Fitting a helical minibinder to Drosophila extracellular superoxide dismutase

One glutamate, on a surface loop of Drosophila extracellular superoxide dismutase [Cu-Zn], meets every helix of the 92-residue minibinder studied here. Around it, the target's loops mix further acidic side chains with valines and leucines.

Target sequence: MMQYLVVSLALCATICSAAQTRNMPIQAIAYLIGPVQSDNTQVKGNVTFTQNDCGQNVHVRVQLEGLKEGKHGFHIHEKGDLTNGCISMGAHYNPDKVDHGGPDHEVRHVGDLGNLEANSTGIIDVTYTDQVITLTGKLGIIGRGVVVHELEDDLGLGNHTDSKKTGNAGGRIACGVIGIK

Starting binder: GGSSSSSRAERQRRRRLFYKTLGKDQYKKQNELYRKAYQEYKKQEKERRAARGAGSPPTAEDEAAYAEYRKQMRAIQREMRDYYEKNYAKRQ

Predicted starting complex, target first:
């Protein structure tokens, strides 16, 4: 018992350290595209997910264009299903069946990644880290959907009836399936 | 940086507990603290945007303000984790 525990801990620590320095990180990518909007704009781009070690935080790189300036809700949705555009991706990925929140909230959907901010030319180019999503294991996001919304996500803190479900973030203006990169 | 009592499985259990059962009052307290910090950040963001002029891109000051807001959010989250560890984490 003790011998196996010591060997397992030492091996795990060694493997994780070596993986970070010598092995390729786990990567996933979603190509996002939305419908042409009524003002003839169209949101498109990529979201890249990188997980550098044994189940650690996920780095999220977002490169999008064609957005209205301002904040846009950004969530992982349950299904990687584009058969009815972004609608078929279902609700936020919420395996814990809790209320919607912000990314820094203790209570949040697994898919609750908060807001992205588009500049005055309609571009998002940002990298950040999330501590709840993972690319591996039972809660892994590969094969699920990612959706960018029309409006700002109120992080579950607004007075709208949808605040605790979707953050009142409005329609789905771009989406894509998360695949292995 | 291993998981300091915040493995994904334990984080998932904590999230469900606070939402559904013994942590409910702490969840409401957390939301009120989150809401206060969020409203203050949004107020300051609005004032900075007005001073910059419509359509101006975010500045280093905006990035620093967002970082400070995130720090406040994480402090509230740590208080909840500390409450959980004190009251529930060793009762499995």
């Amino acid at each position: 018992m003790m011998q196996y525990l010591v060997v397992s801990l030492a091996l795990c620590a060694t493997i994780c350290s070596a993986a970070q320095t010598r092995n390729m990180p786990i990567q996933a990518i979603a190509y996002l595209i939305g419908p042409v909007q009524s003002d003839n704009t169209q949101v498109k781009g990529n979201v890249t997910f990188t997980q550098n070690d044994c189940g650690q935080n996920v780095h999220v790189r977002v490169q999008l264009e064609g957005l209205k300036e301002g904040k846009h809700g950004f969530h992982i949705h349950e299904k990687g299903d584009l058969t009815n555009g972004c609608i078929s991706m279902g609700a936020h990925y919420n395996p814990d069946k809790v209320d919607h929140g912000g990314p820094d909230h203790e209570v949040r959907h697994v898919g609750d990644l908060g807001n992205l901010e588009a500049n005055s030319t309609g571009i998002i180019d940002v990298t950040y880290t999330d501590q709840v999503i993972t690319l591996t294991g039972k809660l892994g996001i590969i094969g699920r959907g990612v959706v960018v919304h029309e409006l700002e996500d109120d992080l579950g803190l607004g007075n709208h009836t949808d605040s605790k479900k979707t953050g009142n973030a409005g329609g789905r203006i771009a989406c894509g399936v998360i695949g292995i990169k | 940086g291993g998981s300091s009592s915040s493995s994904r499985a334990e984080r998932q259990r904590r999230r469900r507990l606070f939402y559904k059962t013994l942590g409910k009052d702490q969840y409401k307290k957390q939301n009120e603290l989150y809401r206060k910090a969020y409203q203050e950040y949004k107020k300051q963001e609005k004032e900075r945007r007005a001073a910059r002029g419509a359509g101006s891109p975010p500045t280093a000051e905006d990035e620093a303000a967002y970082a400070e807001y995130r720090k406040q959010m994480r402090a509230i989250q740590r208080e909840m984790r500390d409450y959980y560890e004190k009251n529930y984490a060793k009762r499995q």

All the structures and binding outcomes that follow are computed by a structure prediction model rather than measured.

The glutamate is the target's Glu106. At the start, binder helix 1 also lies against the target's Asp96, helix 2 reaches its Leu155 and Leu157, and helix 3 covers its Asp104. Each step alters the working design, the best so far, and its substitutions are kept only if they improve on it.

Problem: What follows from Tyr38Val in helix 2 and Gln77Glu in helix 3?

Solution: Predicted affinity falls. Valine still touches the target's Leu157 but loses Leu155, which the tyrosine ring also covered. Binder Gln77 hydrogen bonded to the target's Glu106, whereas glutamate sets one negative charge beside another. The binder shifts, and either lost packing or repulsion could be responsible.

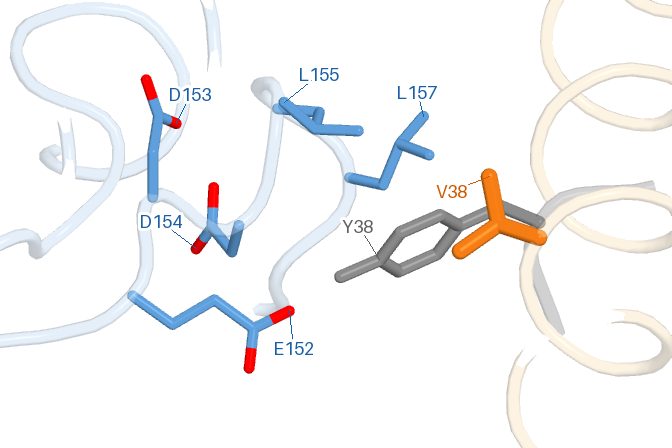
Tyr38Val near target Leu155 and Leu157, with the old side chain gray, the new one orange and target residues blue. In every panel, a dashed line is a polar contact in that particular model; the text goes by what most predictions agree on, which may be fewer bonds.

Problem: How does the binder fare with Gln12Glu and Tyr19Lys, both in helix 1?

Solution: It comes out behind in the prediction. Residue 12 gives up its hydrogen bond to the target's Asp96 and rests against target Leu139. The new lysine forms a salt bridge with the target's Asp99, but the ring's contacts with Val98 and Val107 disappear. An added charge pair apparently cannot repay these losses.

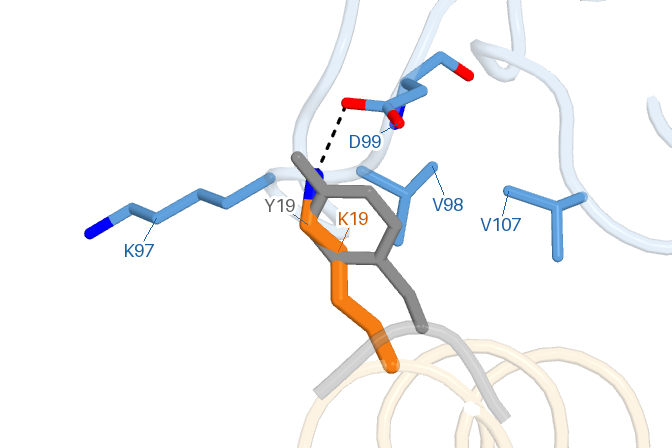
Tyr19Lys beside target Val98, Asp99 and Val107.

Problem: What is the effect of Arg15Glu in helix 1 with Tyr27Met in helix 2?

Solution: Predicted affinity falls sharply. The model cannot place the binder reliably, so only the old contacts offer clues. Arginine paired with the target's Asp96 and lay against its Val98, while tyrosine touched its Val107. Reversing a charge beside an acidic loop is a likely cause, though losing the ring may contribute.

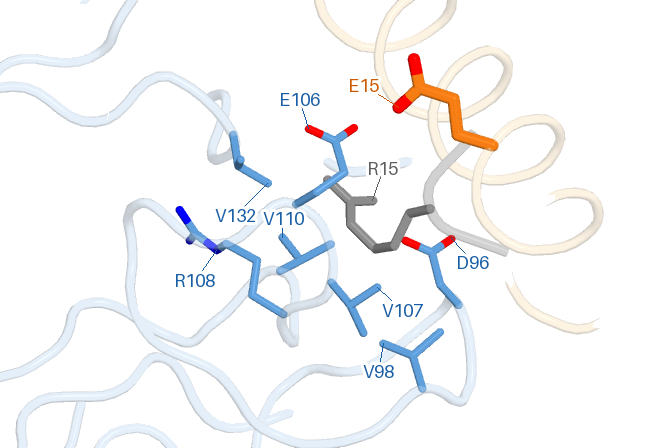
Arg15Glu laid onto the earlier design's pose, near target Asp96, Val98 and Glu106.

Problem: Arg16Lys and Tyr19Trp in helix 1, and Met73Leu in helix 3, each stay within a chemical family. What do they do together?

Solution: The set is computed to be unfavorable. Lysine retains the salt bridge to the target's Asp96 but drops a hydrogen bond to the backbone of its Pro95. Tryptophan lies against target Glu106, abandoning tyrosine's contacts with Val98, Asp99 and Val107. Leucine touches target Asp104 as methionine did, so the helix 1 changes look more suspect.

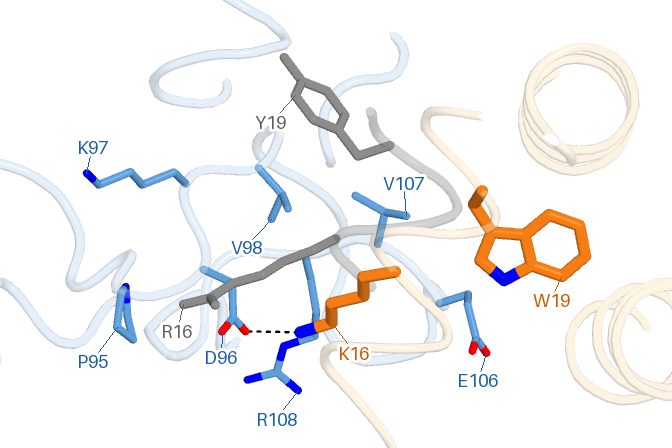
Arg16Lys and Tyr19Trp near target Pro95, Asp96, Val98 and Glu106.

Problem: What happens with one substitution in each helix, Arg13Leu, Glu45Asp and Gln77Ala?

Solution: Predicted affinity rises, and all three enter the working design. Residue 13 has no lasting target contact in either form. The shorter Asp45 loses a salt bridge to the target's Lys71, and Ala77 only grazes target Asp104 and Glu106, without glutamine's hydrogen bond. These contacts do not explain the gain.

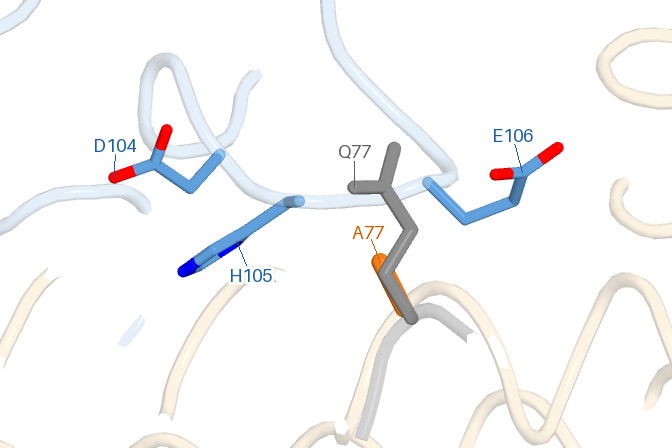
Gln77Ala beside target Asp104, His105 and Glu106.

Problem: How do Met73Tyr and Ala77Glu, a turn apart in helix 3, affect the design?

Solution: The pair comes out behind in the prediction. Residue 73 moves from the target's Asp104 to its His105, while binder Tyr34 loses hold of that histidine and of the Glu106 backbone. Binder Glu77 bonds to this backbone but again sits near Glu106's negative charge. Repulsion fits both glutamate variants, although neither isolates it.

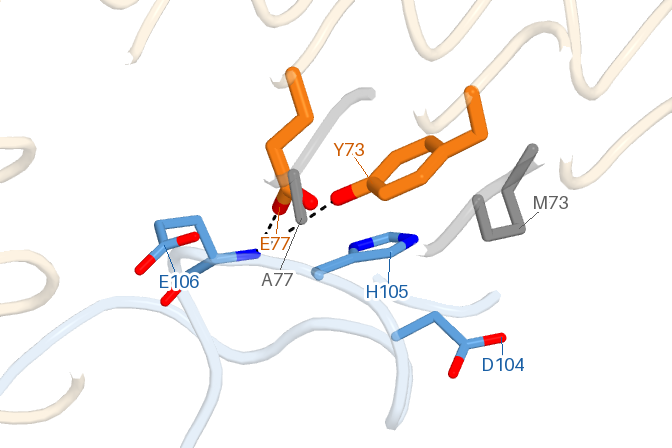
Ala77Glu and Met73Tyr with target Asp104, His105 and Glu106.

Problem: What if Met73Tyr is paired with Tyr38Ala in helix 2?

Solution: This is computed to be strongly unfavorable, and no dependable arrangement of the complex emerges. Binder Tyr38 covered the target's Leu155 and Leu157 and hydrogen bonded to its Glu152, while Met73 touched its Asp104. Alanine is probably too small to replace the ring, but its effect cannot be separated from that of Met73Tyr.

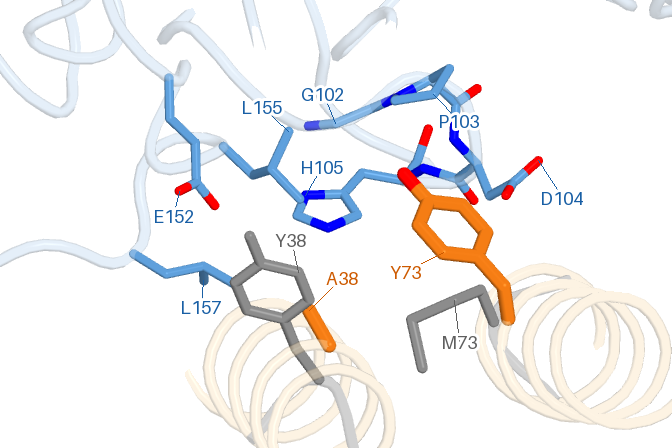
Tyr38Ala and Met73Tyr laid onto the earlier design's pose, with target Asp104, His105, Leu155 and Leu157.

Problem: Where do Ala9Arg in helix 1 and Tyr34Gln in helix 2 leave the binder?

Solution: It comes out ahead in the prediction, and both are kept. Residue 9 finds no steady partner before or after. Glutamine preserves the packing against the target's His105 and Leu157 but loses the bond to its Glu106 backbone. Elsewhere, binder Lys20 and Asn31 gain hydrogen bonds to the target's Lys97 backbone and Lys164 respectively, and binder Tyr19 trades Val98 and Asp99 for Glu106. The benefit may lie in this wider rearrangement.

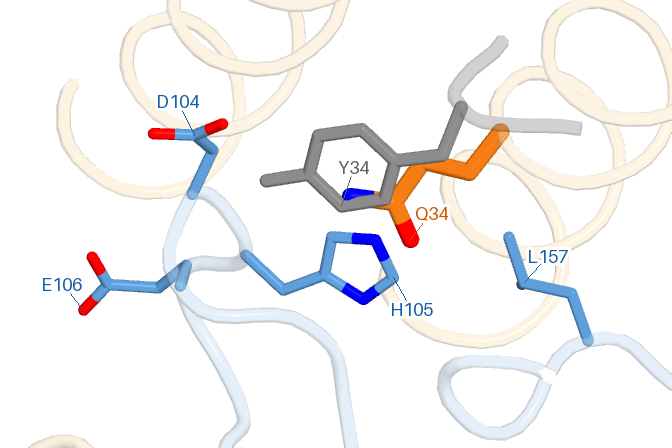
Tyr34Gln among target His105, Glu106 and Leu157.

Problem: What results from Arg15Ala, Tyr38Trp and Ala77Tyr, spread across the three helices?

Solution: Predicted affinity falls steeply. Arg15 formed a salt bridge with the target's Asp96 and bonded to its Glu106 backbone, but alanine scarcely reaches the surface. Tryptophan keeps the contacts with target Asp154, Leu155 and Leu157, and Tyr77 lies against target His105 and Glu106. Removing the arginine is the most visible loss, though the larger rings may also cost something.

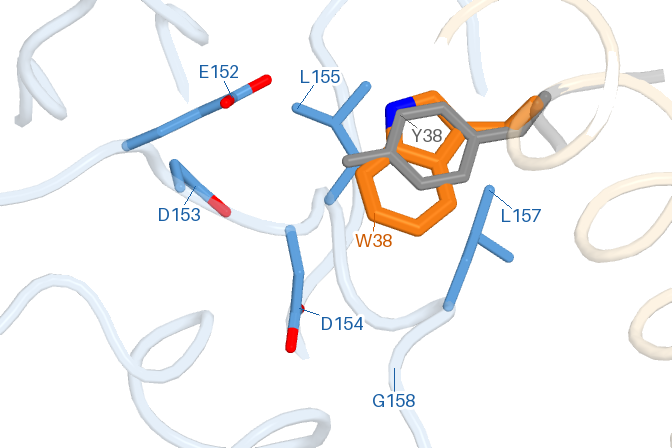
Tyr38Trp beside target Asp154, Leu155 and Leu157.

Problem: How does the design respond to Lys42Tyr in helix 2 and Arg81Tyr in helix 3?

Solution: It comes out far behind in the prediction, with its position on the target left uncertain. The lysine formed a salt bridge with the target's Glu152, and the arginine with its Glu106. Neutral tyrosine can supply neither, which suggests that at least one of these charge pairs matters.

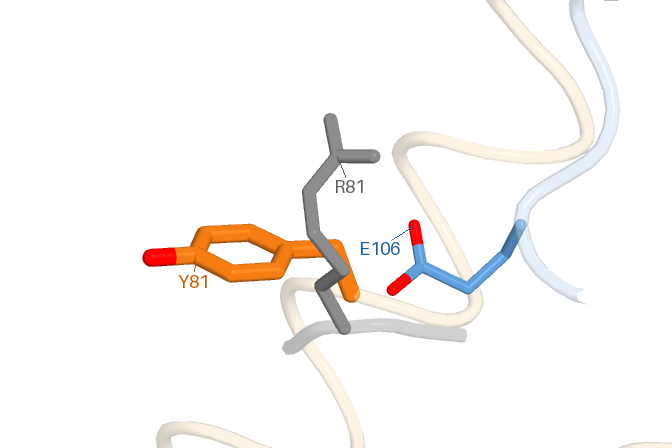
Arg81Tyr next to target Glu106.

Problem: What do Tyr27Lys and Tyr38Phe do within helix 2?

Solution: They are computed to be unfavorable. Lysine replaces a hydrogen bond to the target's Asp99 with a salt bridge but loses contact with its Val107, echoing Tyr19Lys. Phenylalanine retains tyrosine's packing partners, and the binder as a whole shifts. The lost ring at 27 is a plausible cause, without ruling out the missing hydroxyl at 38.

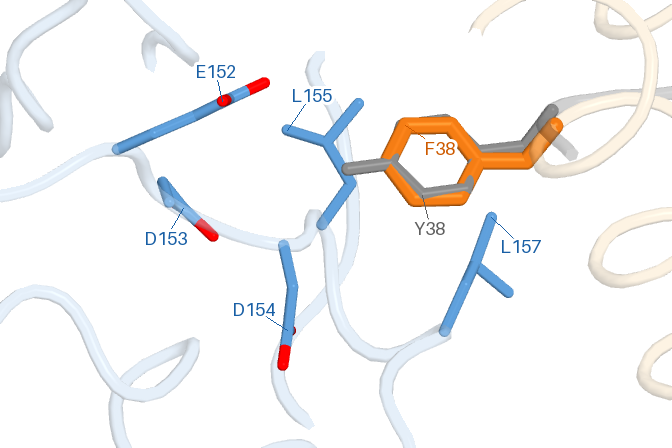
Tyr38Phe with target Glu152, Asp154, Leu155 and Leu157.

Problem: Which way does the prediction move with Leu17Lys in helix 1 and Asn31Asp in helix 2?

Solution: Predicted affinity rises, so both are carried forward. Neither residue at 17 consistently touches the target. At 31, a hydrogen bond to the target's Lys164 becomes a salt bridge with almost no change in side-chain shape. That is the likelier source of the gain, since this acid faces a positive partner on a largely acidic site.

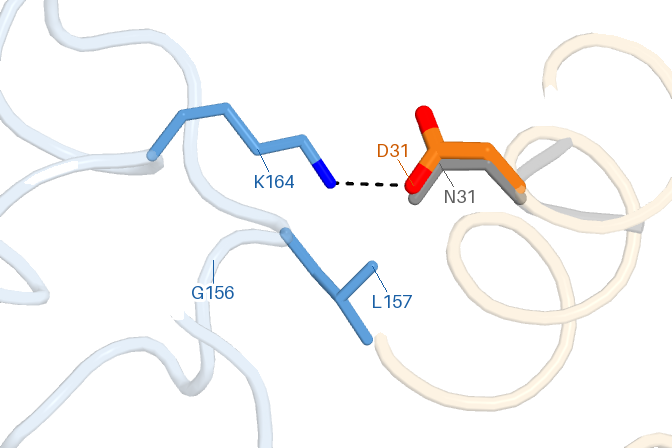
Asn31Asp near target Leu157 and Lys164.

Problem: What about Ser6Leu, in the loop before helix 1, with Leu13Arg, which restores the starting residue?

Solution: The pair is computed to be favorable and joins the working design. Residue 6 makes no stable target contact either way. Arginine rests against the target's Asp96, as leucine had come to do, and its charge may suit that neighbor. Binder Arg8 and Gln12 gain hydrogen bonds to the target's Asn57 and Gln131 backbone respectively. Because the opposite swap at 13 also belonged to a favorable step, no clear preference emerges there.

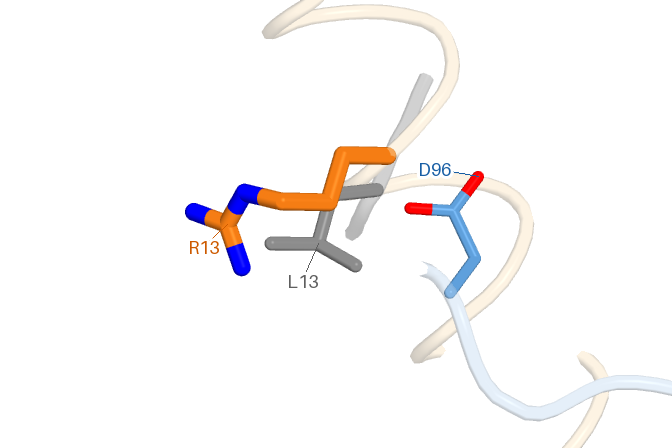
Leu13Arg beside target Asp96.

Problem: What comes of Tyr27Gln in helix 2 with Pro58Lys in the loop that follows it?

Solution: Predicted affinity falls. Glutamine still touches the target's Val107 but loses the hydrogen bond and packing with its Asp99. Residue 58 only brushes target Glu117 in both forms, so the tyrosine's removal seems the more probable cause.

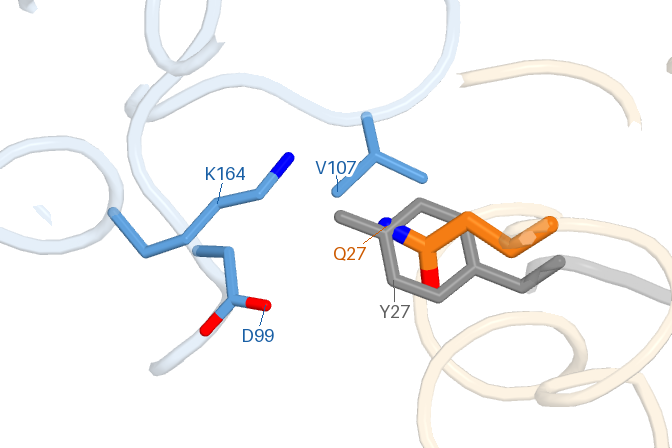
Tyr27Gln near target Asp99 and Val107.

Problem: And if Pro58Lys accompanies Arg35Lys in helix 2?

Solution: Predicted affinity is essentially unchanged, and the working design stays as it is. Lys35 still lies against the target's Leu157 but lacks arginine's hydrogen bonds to the backbone there and at Gly158. Binder Lys58 now forms a salt bridge with target Glu117. The loss and gain may cancel, or both may matter little.

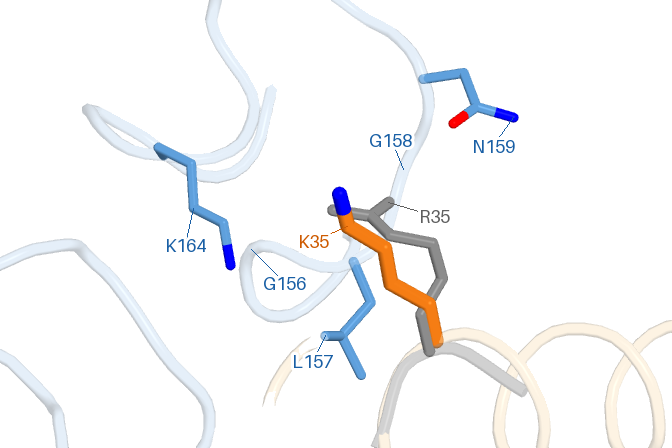
Arg35Lys with target Leu157, Gly158 and Lys164.

The best design overall carries Ser6Leu, Ala9Arg, Leu17Lys, Asn31Asp, Tyr34Gln, Glu45Asp and Gln77Ala. It comes out far ahead of the start in the prediction, with a confidently modelled interface.

Final binder: GGSSSLSRRERQRRRRKFYKTLGKDQYKKQDELQRKAYQEYKKQDKERRAARGAGSPPTAEDEAAYAEYRKQMRAIAREMRDYYEKNYAKRQ

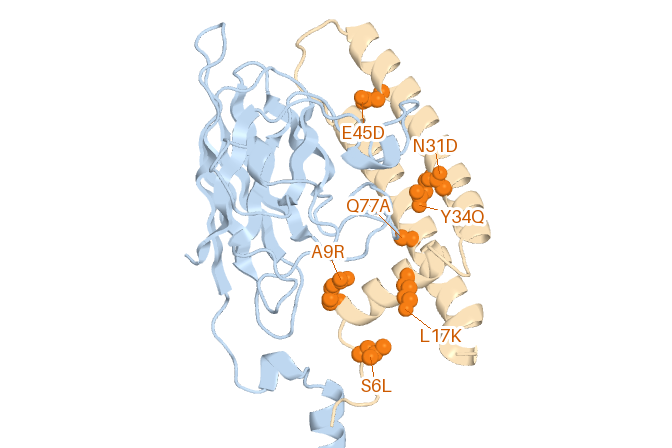
The final complex, with the target pale blue, the binder pale orange and side chains that differ from the start as orange spheres.

Against this target, the predictions favor positive side chains facing the acidic loops. Binder Arg15 and Arg81 pair with the target's Glu106, Arg16 with its Asp96, Arg70 with its Asp104, Lys42 with its Glu152 and Arg49 with its Glu117. The target's Lys164 offers the reverse pairing, met by aspartate at 31.

They also favor tyrosines over the nonpolar patches: at 19 and 27 by the target's Val107, with Tyr27 bonding to its Asp99, and at 38 across its Leu155 and Leu157. Glutamine suffices at 34, methionine fits at 73, and a small, neutral alanine serves at 77.

Since every step combines substitutions, these preferences are inferences. Within that limit, the predictions favor avoiding glutamate at 77 beside the target's Glu106, the loss of positive charge at 15 or at 42 and 81 together, and the replacement of tyrosine at 19, 27 or 38, even when a new salt bridge is on offer.